# Fitting an antibody to a Pandoraea WGR domain-containing protein

How does an antibody grip a surface where oily side chains lie among charges of both signs? This site on a WGR domain-containing protein from Pandoraea spans strands, a helix and the N-terminal loop. A binder has to cover its nonpolar patches while replacing the water it strips from polar groups. Every structure and binding verdict here comes from computation, not experiment.

Target sequence: MKYTKYQDLHYHVSAVQRDNARWDAFYEILQPCDTGLKKVRTYQVQTAYGFESRHTALDDAERNARADIEEGIVRFH

Starting antibody Fv: VH: QVQLVQSGAEVKKPGASVKVSCKAFGYTLLDDDIHWVRQAPGQGLEWVGWILTVFDVTRYAQKFQGRVTMTRDTSISTAYMELSRLRSDDTAVYYCARAGEDDDTIYYDYWGQGTMVTVSS VL: DIQMTQSPSSVSASVGDRVTIACQASQSVSSLLNWYQQRPGKAPQLLIYKASTLHSGVPSRFSGSGSGTDFTLTINSLQPEDFATYYCQQLDKQPYTFGGGTKLEIK

This is the structural model for those sequences.
Amino acid sequence: MKYTKYQDLHYHVSAVQRDNARWDAFYEILQPCDTGLKKVRTYQVQTAYGFESRHTALDDAERNARADIEEGIVRFH
Amino acid sequence: QVQLVQSGAEVKKPGASVKVSCKAFGYTLLDDDIHWVRQAPGQGLEWVGWILTVFDVTRYAQKFQGRVTMTRDTSISTAYMELSRLRSDDTAVYYCARAGEDDDTIYYDYWGQGTMVTVSS
Amino acid sequence: DIQMTQSPSSVSASVGDRVTIACQASQSVSSLLNWYQQRPGKAPQLLIYKASTLHSGVPSRFSGSGSGTDFTLTINSLQPEDFATYYCQQLDKQPYTFGGGTKLEIK
Repeated sequence: MKYTKYQDLHYHVSAVQRDNARWDAFYEILQPCDTGLKKVRTYQVQTAYGFESRHTALDDAERNARADIEEGIVRFH
Repeated sequence: QVQLVQSGAEVKKPGASVKVSCKAFGYTLLDDDIHWVRQAPGQGLEWVGWILTVFDVTRYAQKFQGRVTMTRDTSISTAYMELSRLRSDDTAVYYCARAGEDDDTIYYDYWGQGTMVTVSS
Repeated sequence: DIQMTQSPSSVSASVGDRVTIACQASQSVSSLLNWYQQRPGKAPQLLIYKASTLHSGVPSRFSGSGSGTDFTLTINSLQPEDFATYYCQQLDKQPYTFGGGTKLEIK
């Protein structure tokens, strides 16, 4: 399991390469529940040019996931 | 123990389609990227494409674009590759492979046993 | 597409020998190159990734070096189980192309 705990939620990040050799980044945020983790949000990080490397794509997805958790925008309403 | 088990050999006629399955054991596919690689008899390895299974995002080698579809069913820990409008030069062993975790690169730490697809002329 | 050229296409060597296999990319792939071993009738297995990082459980007689366009796989003190075909693969730019393979025959 590649889920990282951050505050009271979890996140997972991934990247996939574009045809132009630059990268798209993705993250999901999950909430603990009785049976494990429940997906709360799935998001593609928006970037017109794509990221230069897999590493930078993953770092940016992580930064966005942490920020979303910190701001509370992914908590239930 | 992590294991990838693929569906059995297929014999197809030109113009048909084939769907190969790749089932994960010992964990769920929810956090795995799956790549598909093929090998024609007596030939080298050829990358077909990949799927980010969690996000249902796919990328295909341009050579296969429009003929290949990669999907998954996370409820049964299974990835699929479907190849349509088969030709005799699609005769190959098709492998699924799991991408390992590394921030800089992609590498395949586990491979399925391969599925022979024969397209009879 | 990045063309990957392996040399030699085949090599015969004796147990205990040192064998070097070359892989050349048509353009720089930085260090994003992997080596695989494929025994007859089996799926490939990872030996080395990122040009020089030995995969877990791979014997220390295997080593990789190079960056940019020129890479080598070295097998020190060749063993009978090393009879296989070896492939390089670049992971820098899609499609992630493989070399044509090097068949290692042990005499």

Binder residues carry H: for the heavy chain or L: for the light chain, and unprefixed residues belong to the target. Numbering is sequential along each chain, not by an antibody scheme. Each mutant is compared with the parent sequence, the best design so far.

## H:R59H and H:E101W

In CDR-H2, H:R59 touches V16, hydrogen-bonds to the Q17 backbone and forms a salt bridge with D24. In CDR-H3, H:E101 rests against K2. How is binding affected by H:R59H with H:E101W?

Result: Very negatively, the prediction says. Neither new side chain can be placed reliably. Histidine is shorter than arginine and mostly uncharged, so losing the salt bridge is a plausible cause, though the tryptophan may contribute.

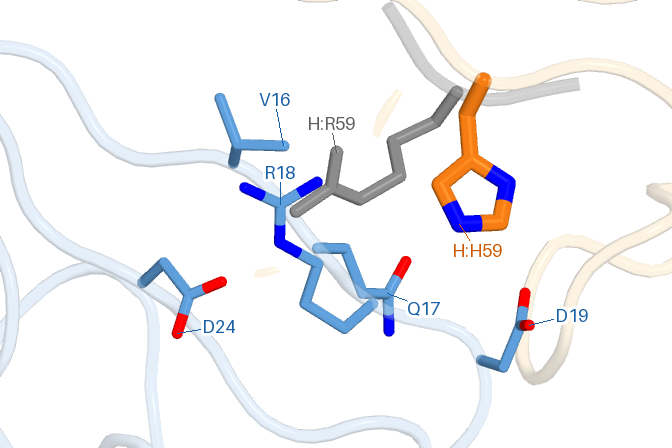
H:R59H near V16, Q17 and D24, with the old side chain gray, the new one orange and target residues blue. Only one of the repeated predictions is pictured each time, with dashes for its possible hydrogen bonds; some don't hold up in repeat predictions, and the text doesn't count them.

## H:R59N and H:E101M

The parent sequence still pairs H:R59 with D24 and sets H:E101 against K2. Is H:R59N with H:E101M something I'd regret ordering?

Result: Probably; predicted binding gets much worse, and the pose is again uncertain. Both replacements for H:R59 give up its reach and charge, which suggests these matter, although neither mutant changes it alone.

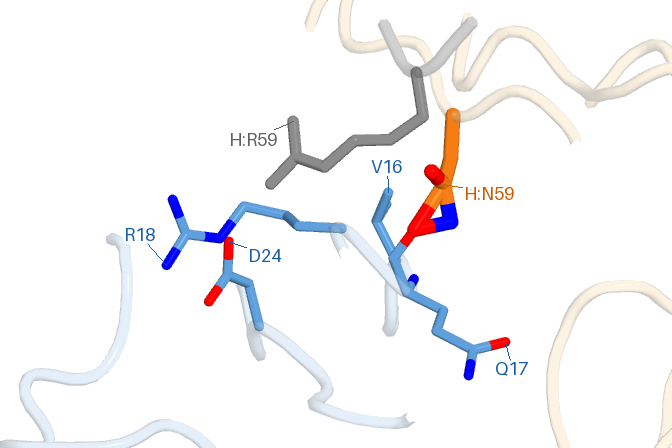
H:R59N with V16, Q17, R18 and D24.

## H:D103Q and L:Q94L

H:D103 in CDR-H3 lies against H55 of the helix, their backbones hydrogen-bonded. L:Q94 in CDR-L3 touches Q17 and bonds to it through its own backbone. Can I order H:D103Q with L:Q94L without worrying about losing binding?

Result: Yes, binding is predicted to improve greatly, and this becomes the parent sequence. H:Q103 keeps the H55 contacts, reaches L58 and hydrogen-bonds to D59, while L:L94 preserves the Q17 contacts. Replacing a negative charge with a hydrogen-bond donor near acidic D59 probably helps, but the leucine may share the credit.

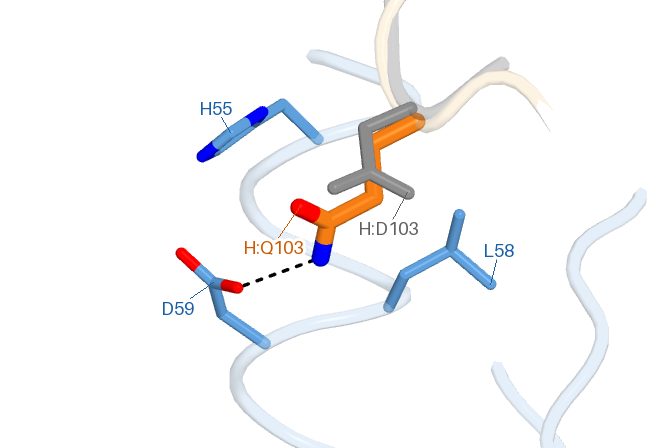
H:D103Q with H55, L58 and D59.

## H:D102G and H:T105S

H:D102 and H:T105, both in CDR-H3, hydrogen-bond to R54 through their backbones. Does H:D102G with H:T105S improve binding to the target?

Result: No, it makes modelled binding far worse. H:G102 keeps its bond, but H:S105 only grazes R54, and contacts with M1 and K2 drop away elsewhere. Glycine and an unbranched serine may leave the loop too flexible.

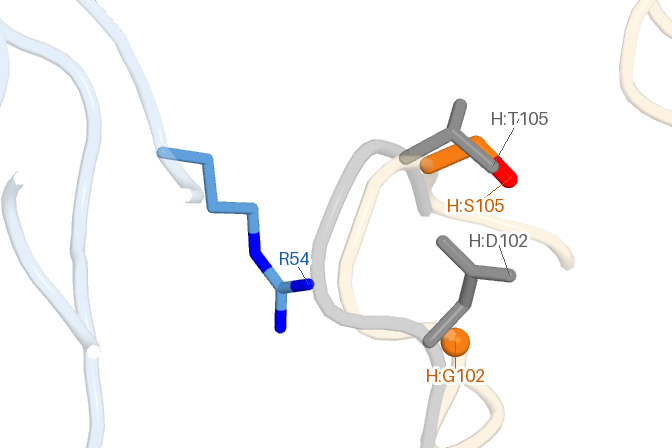
H:D102G and H:T105S with R54.

## H:V57I and L:L94P

H:V57 in CDR-H2 leans on F26, while L:L94 contacts Q17 and offers it a backbone hydrogen bond. How does H:V57I with L:L94P rate as a modification?

Result: Very harmful, most likely, and the computed complex has no dependable pose. Proline lacks a backbone NH and restricts loop shape, so it could disrupt the hold on Q17. Crowding by isoleucine is also possible.

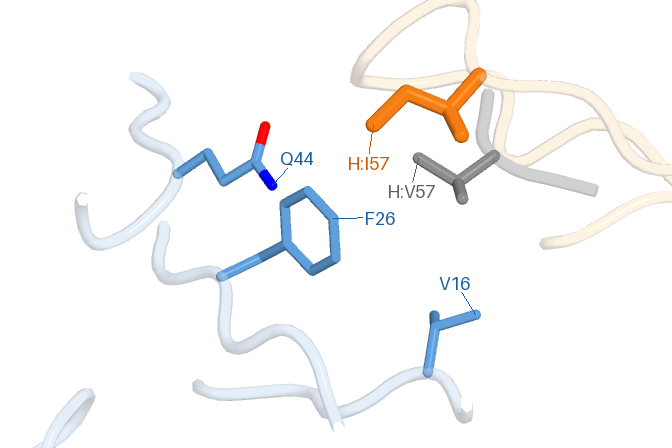
H:V57I with V16, F26 and Q44.

## H:Q103R

H:Q103 lies along H55 and L58 and hydrogen-bonds to D59. How is binding affected by H:Q103R?

Result: Positively, in the prediction, and the mutation is carried forward. Arginine keeps the H55 and L58 contacts and forms salt bridges with D59 and E62. Its long, positively tipped side chain appears well matched to this acidic stretch of helix.

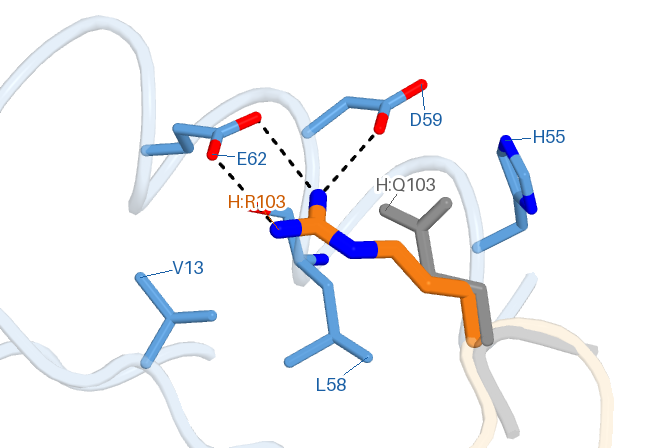
H:Q103R with H55, L58, D59 and E62.

## H:W50T and H:V54A

In CDR-H2, H:W50 covers A15, V16 and W23, and H:V54 touches E28. Would I regret ordering H:W50T with H:V54A?

Result: No, predicted binding improves, and both join the parent sequence. H:T50 hardly reaches V16, but the H:A54 backbone bonds to K39, H:D33 bonds to S14, and H:F55 gains contact with S14 and E28. Less bulk may let neighbouring residues settle against the strands, though either mutation could be responsible.

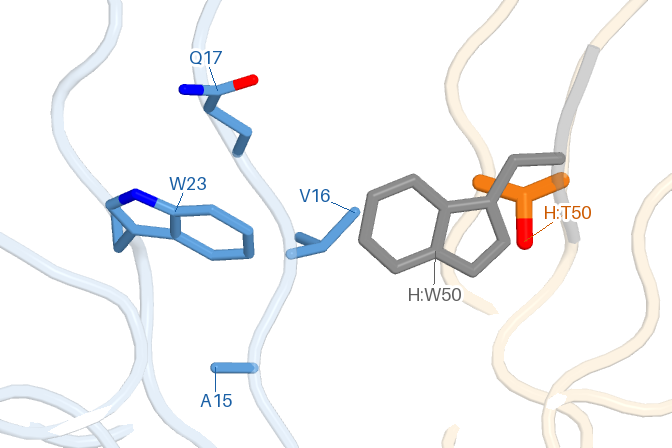
H:W50T with A15, V16, Q17 and W23.

## H:D31K and H:T105A

H:D31 in CDR-H1 touches K2, bonds to Y3 and sits near the similarly charged E28. The H:T105 backbone bonds to R54. Can I order H:D31K with H:T105A without losing binding?

Result: Yes, binding is expected to hold steady, and the parent sequence stays. H:K31 touches M1, K2 and Y3 and makes a backbone bond to H12, but the Y3 bond goes and H:A105 scarcely meets R54. Relief from charge repulsion may offset those losses.

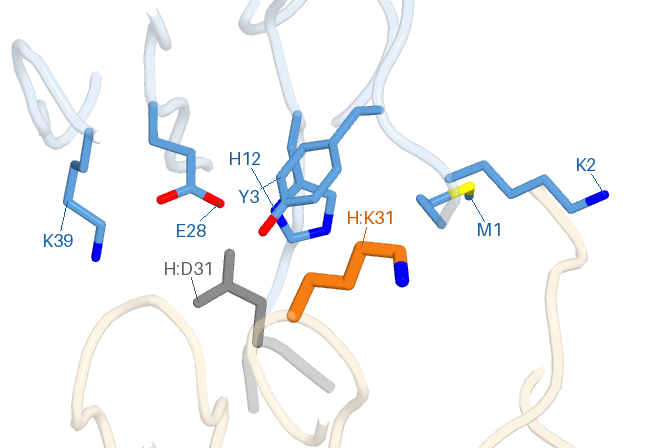
H:D31K with M1, K2, Y3, H12 and E28.

## H:D104W

H:D104 in CDR-H3 hydrogen-bonds to H55. Does H:D104W improve binding to the target?

Result: No, it is predicted to be roughly neutral and is not kept. Tryptophan rests against H55, while H:R103 loses its packing there. The ring seems to trade one interaction for another of similar worth.

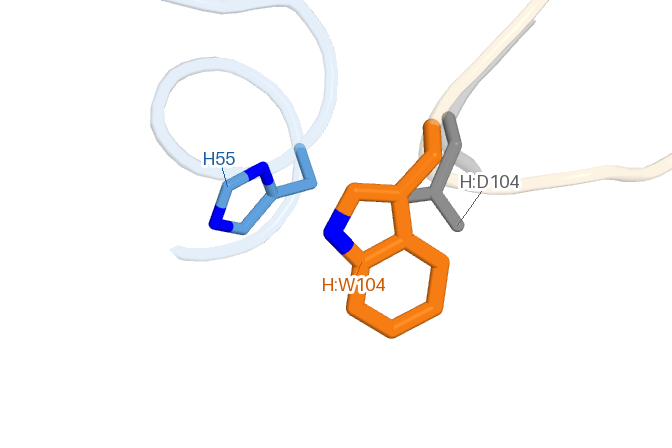
H:D104W with H55.

## H:L29F

H:L29 in CDR-H1 only brushes Y3. How does H:L29F rate as a modification?

Result: Neutral, most likely, by the computation, so leucine stays. Phenylalanine finds no lasting target contact, suggesting a peripheral position. H:I106 loses contact with R54 at no evident cost.

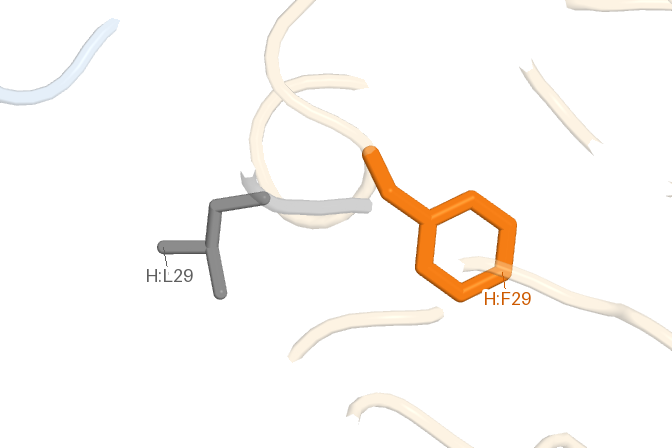
H:L29F, with the old binder laid onto the new pose and no target residue near enough to draw.

## H:F55Y and H:D104Y

H:F55 in CDR-H2 nestles among S14, F26, Y27, E28 and T42, and H:D104 bonds to H55. How is binding affected by H:F55Y with H:D104Y?

Result: It isn't, really, in the model, and neither mutation is kept. H:Y55 retains the ring's contacts and adds hydrogen bonds to H12 and the E28 backbone. H:Y104 swaps its H55 bond for packing, as tryptophan does. The new bonds may merely repay the cost of taking a hydroxyl out of water.

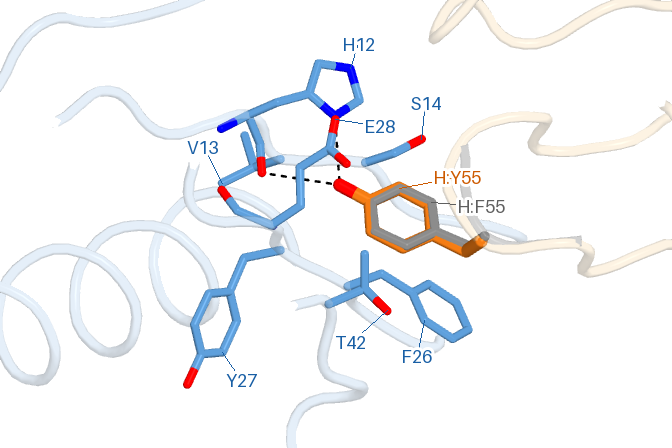
H:F55Y with H12, S14, F26, Y27, E28 and T42.

## H:A54M and L:Y96F

The H:A54 backbone bonds to K39, while L:Y96 in CDR-L3 both touches and hydrogen-bonds to Q17. Is H:A54M with L:Y96F an order I'd regret?

Result: Probably; predicted binding falls sharply. H:M54 meets Y3 and E28 but loses the K39 bond, and L:F96, lacking the hydroxyl, nearly loses touch with Q17. The missing polar contacts, renewed bulk in CDR-H2, or both could explain the drop.

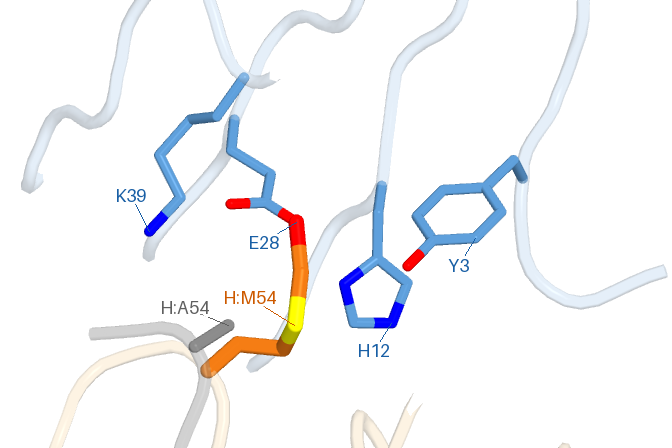
H:A54M with Y3, H12, E28 and K39.

## H:E101W and H:T105W

H:E101 lies against M1 and K2 and bonds to their backbones, while H:T105 makes its backbone bond to R54. Can I order H:E101W with H:T105W without worrying about binding?

Result: No, binding is predicted to drop. H:W101 keeps only its packing against K2, H:W105 makes little contact with R54, and H:R103 loses its hold on H55. Two bulky rings probably shift CDR-H3 along the helix.

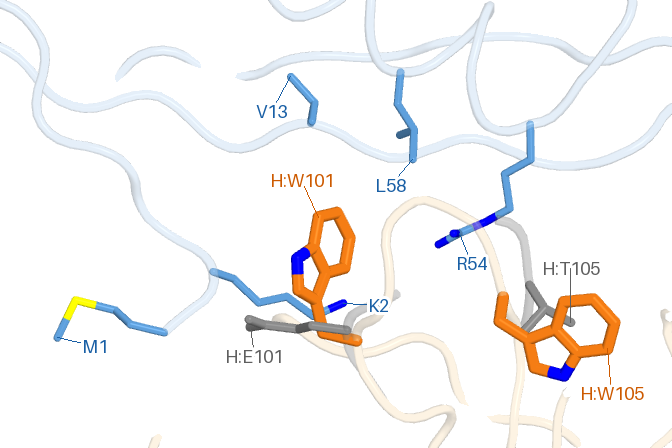
H:E101W and H:T105W with M1, K2, V13, R54 and L58.

## H:E101H and H:R103Y

H:E101 holds the backbone of M1 and K2, and H:R103 pairs with D59 and E62. Does H:E101H with H:R103Y improve binding?

Result: No, computed binding is about the same, and the parent sequence stands. H:H101 touches only K2. H:Y103 gives up the salt bridges but keeps the H55 backbone bond and lies against V13, H55 and L58. Aromatic packing may compensate, so positive charge appears not to be essential here.

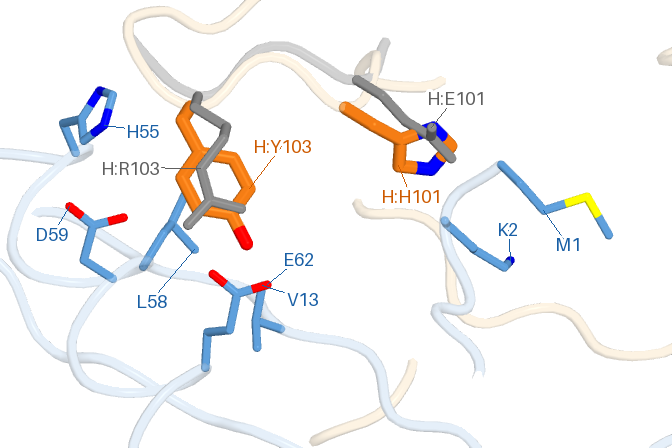
H:R103Y and H:E101H with M1, K2, V13, H55, L58, D59 and E62.

## H:D32K and H:R103Y

H:D32 in CDR-H1 forms a salt bridge with K2, as H:R103 does with D59 and E62. How does H:D32K with H:R103Y rate?

Result: Very harmful, most likely, according to the prediction. H:K32 all but loses K2, while H:Y103 touches H55 and bonds to D59. Since tyrosine is tolerated in the previous mutant, the charge reversal beside K2 is the likelier cause, though the tyrosine also sits differently here.

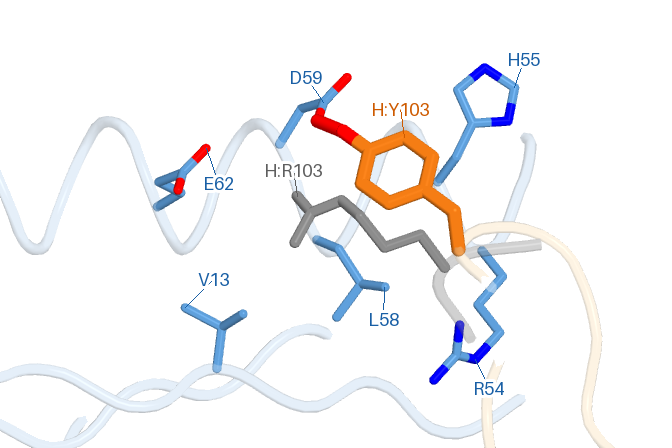
H:R103Y with V13, R54, H55, L58, D59 and E62.

## What does this target want from a binder?

The best design carries H:W50T, H:V54A, H:D103R and L:Q94L. It is predicted to bind far better than the start, with a confidently modelled interface.

Final sequence: VH: QVQLVQSGAEVKKPGASVKVSCKAFGYTLLDDDIHWVRQAPGQGLEWVGTILTAFDVTRYAQKFQGRVTMTRDTSISTAYMELSRLRSDDTAVYYCARAGEDRDTIYYDYWGQGTMVTVSS VL: DIQMTQSPSSVSASVGDRVTIACQASQSVSSLLNWYQQRPGKAPQLLIYKASTLHSGVPSRFSGSGSGTDFTLTINSLQPEDFATYYCQQLDKLPYTFGGGTKLEIK

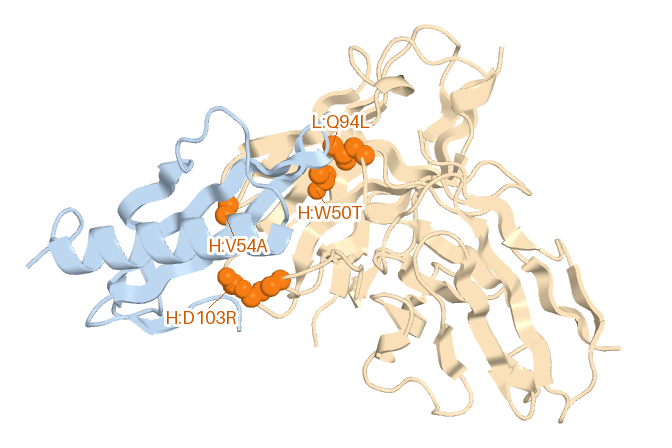
The whole final complex, with the target pale blue, the binder pale orange and side chains that differ from the start as orange spheres.

Along the helix, the predictions favor a long side chain at H:103. Arginine, reaching D59 and E62, beats glutamine in a direct comparison, while tyrosine holds level in one pairing. On the strands, they favor an aromatic ring at H:55, flanked by nonpolar H:L52 and H:V57 against F26, and small residues at H:50 and H:54 taken together.

They also favor keeping the polar partners: H:R59 for D24, H:D32 for K2, and the L:Y96 hydroxyl and L:94 backbone for Q17. That evidence comes from paired mutations, so each individual role is an inference.

With the same caution, the changes to avoid are shortening H:R59, reversing the charge at H:32, putting proline at L:94, and enlarging H:54 while removing the L:Y96 hydroxyl. CDR-H3 also fares poorly with glycine at H:102 plus serine at H:105, or with tryptophans at both H:101 and H:105. New aromatic rings at H:29 or H:104 bring no predicted gain.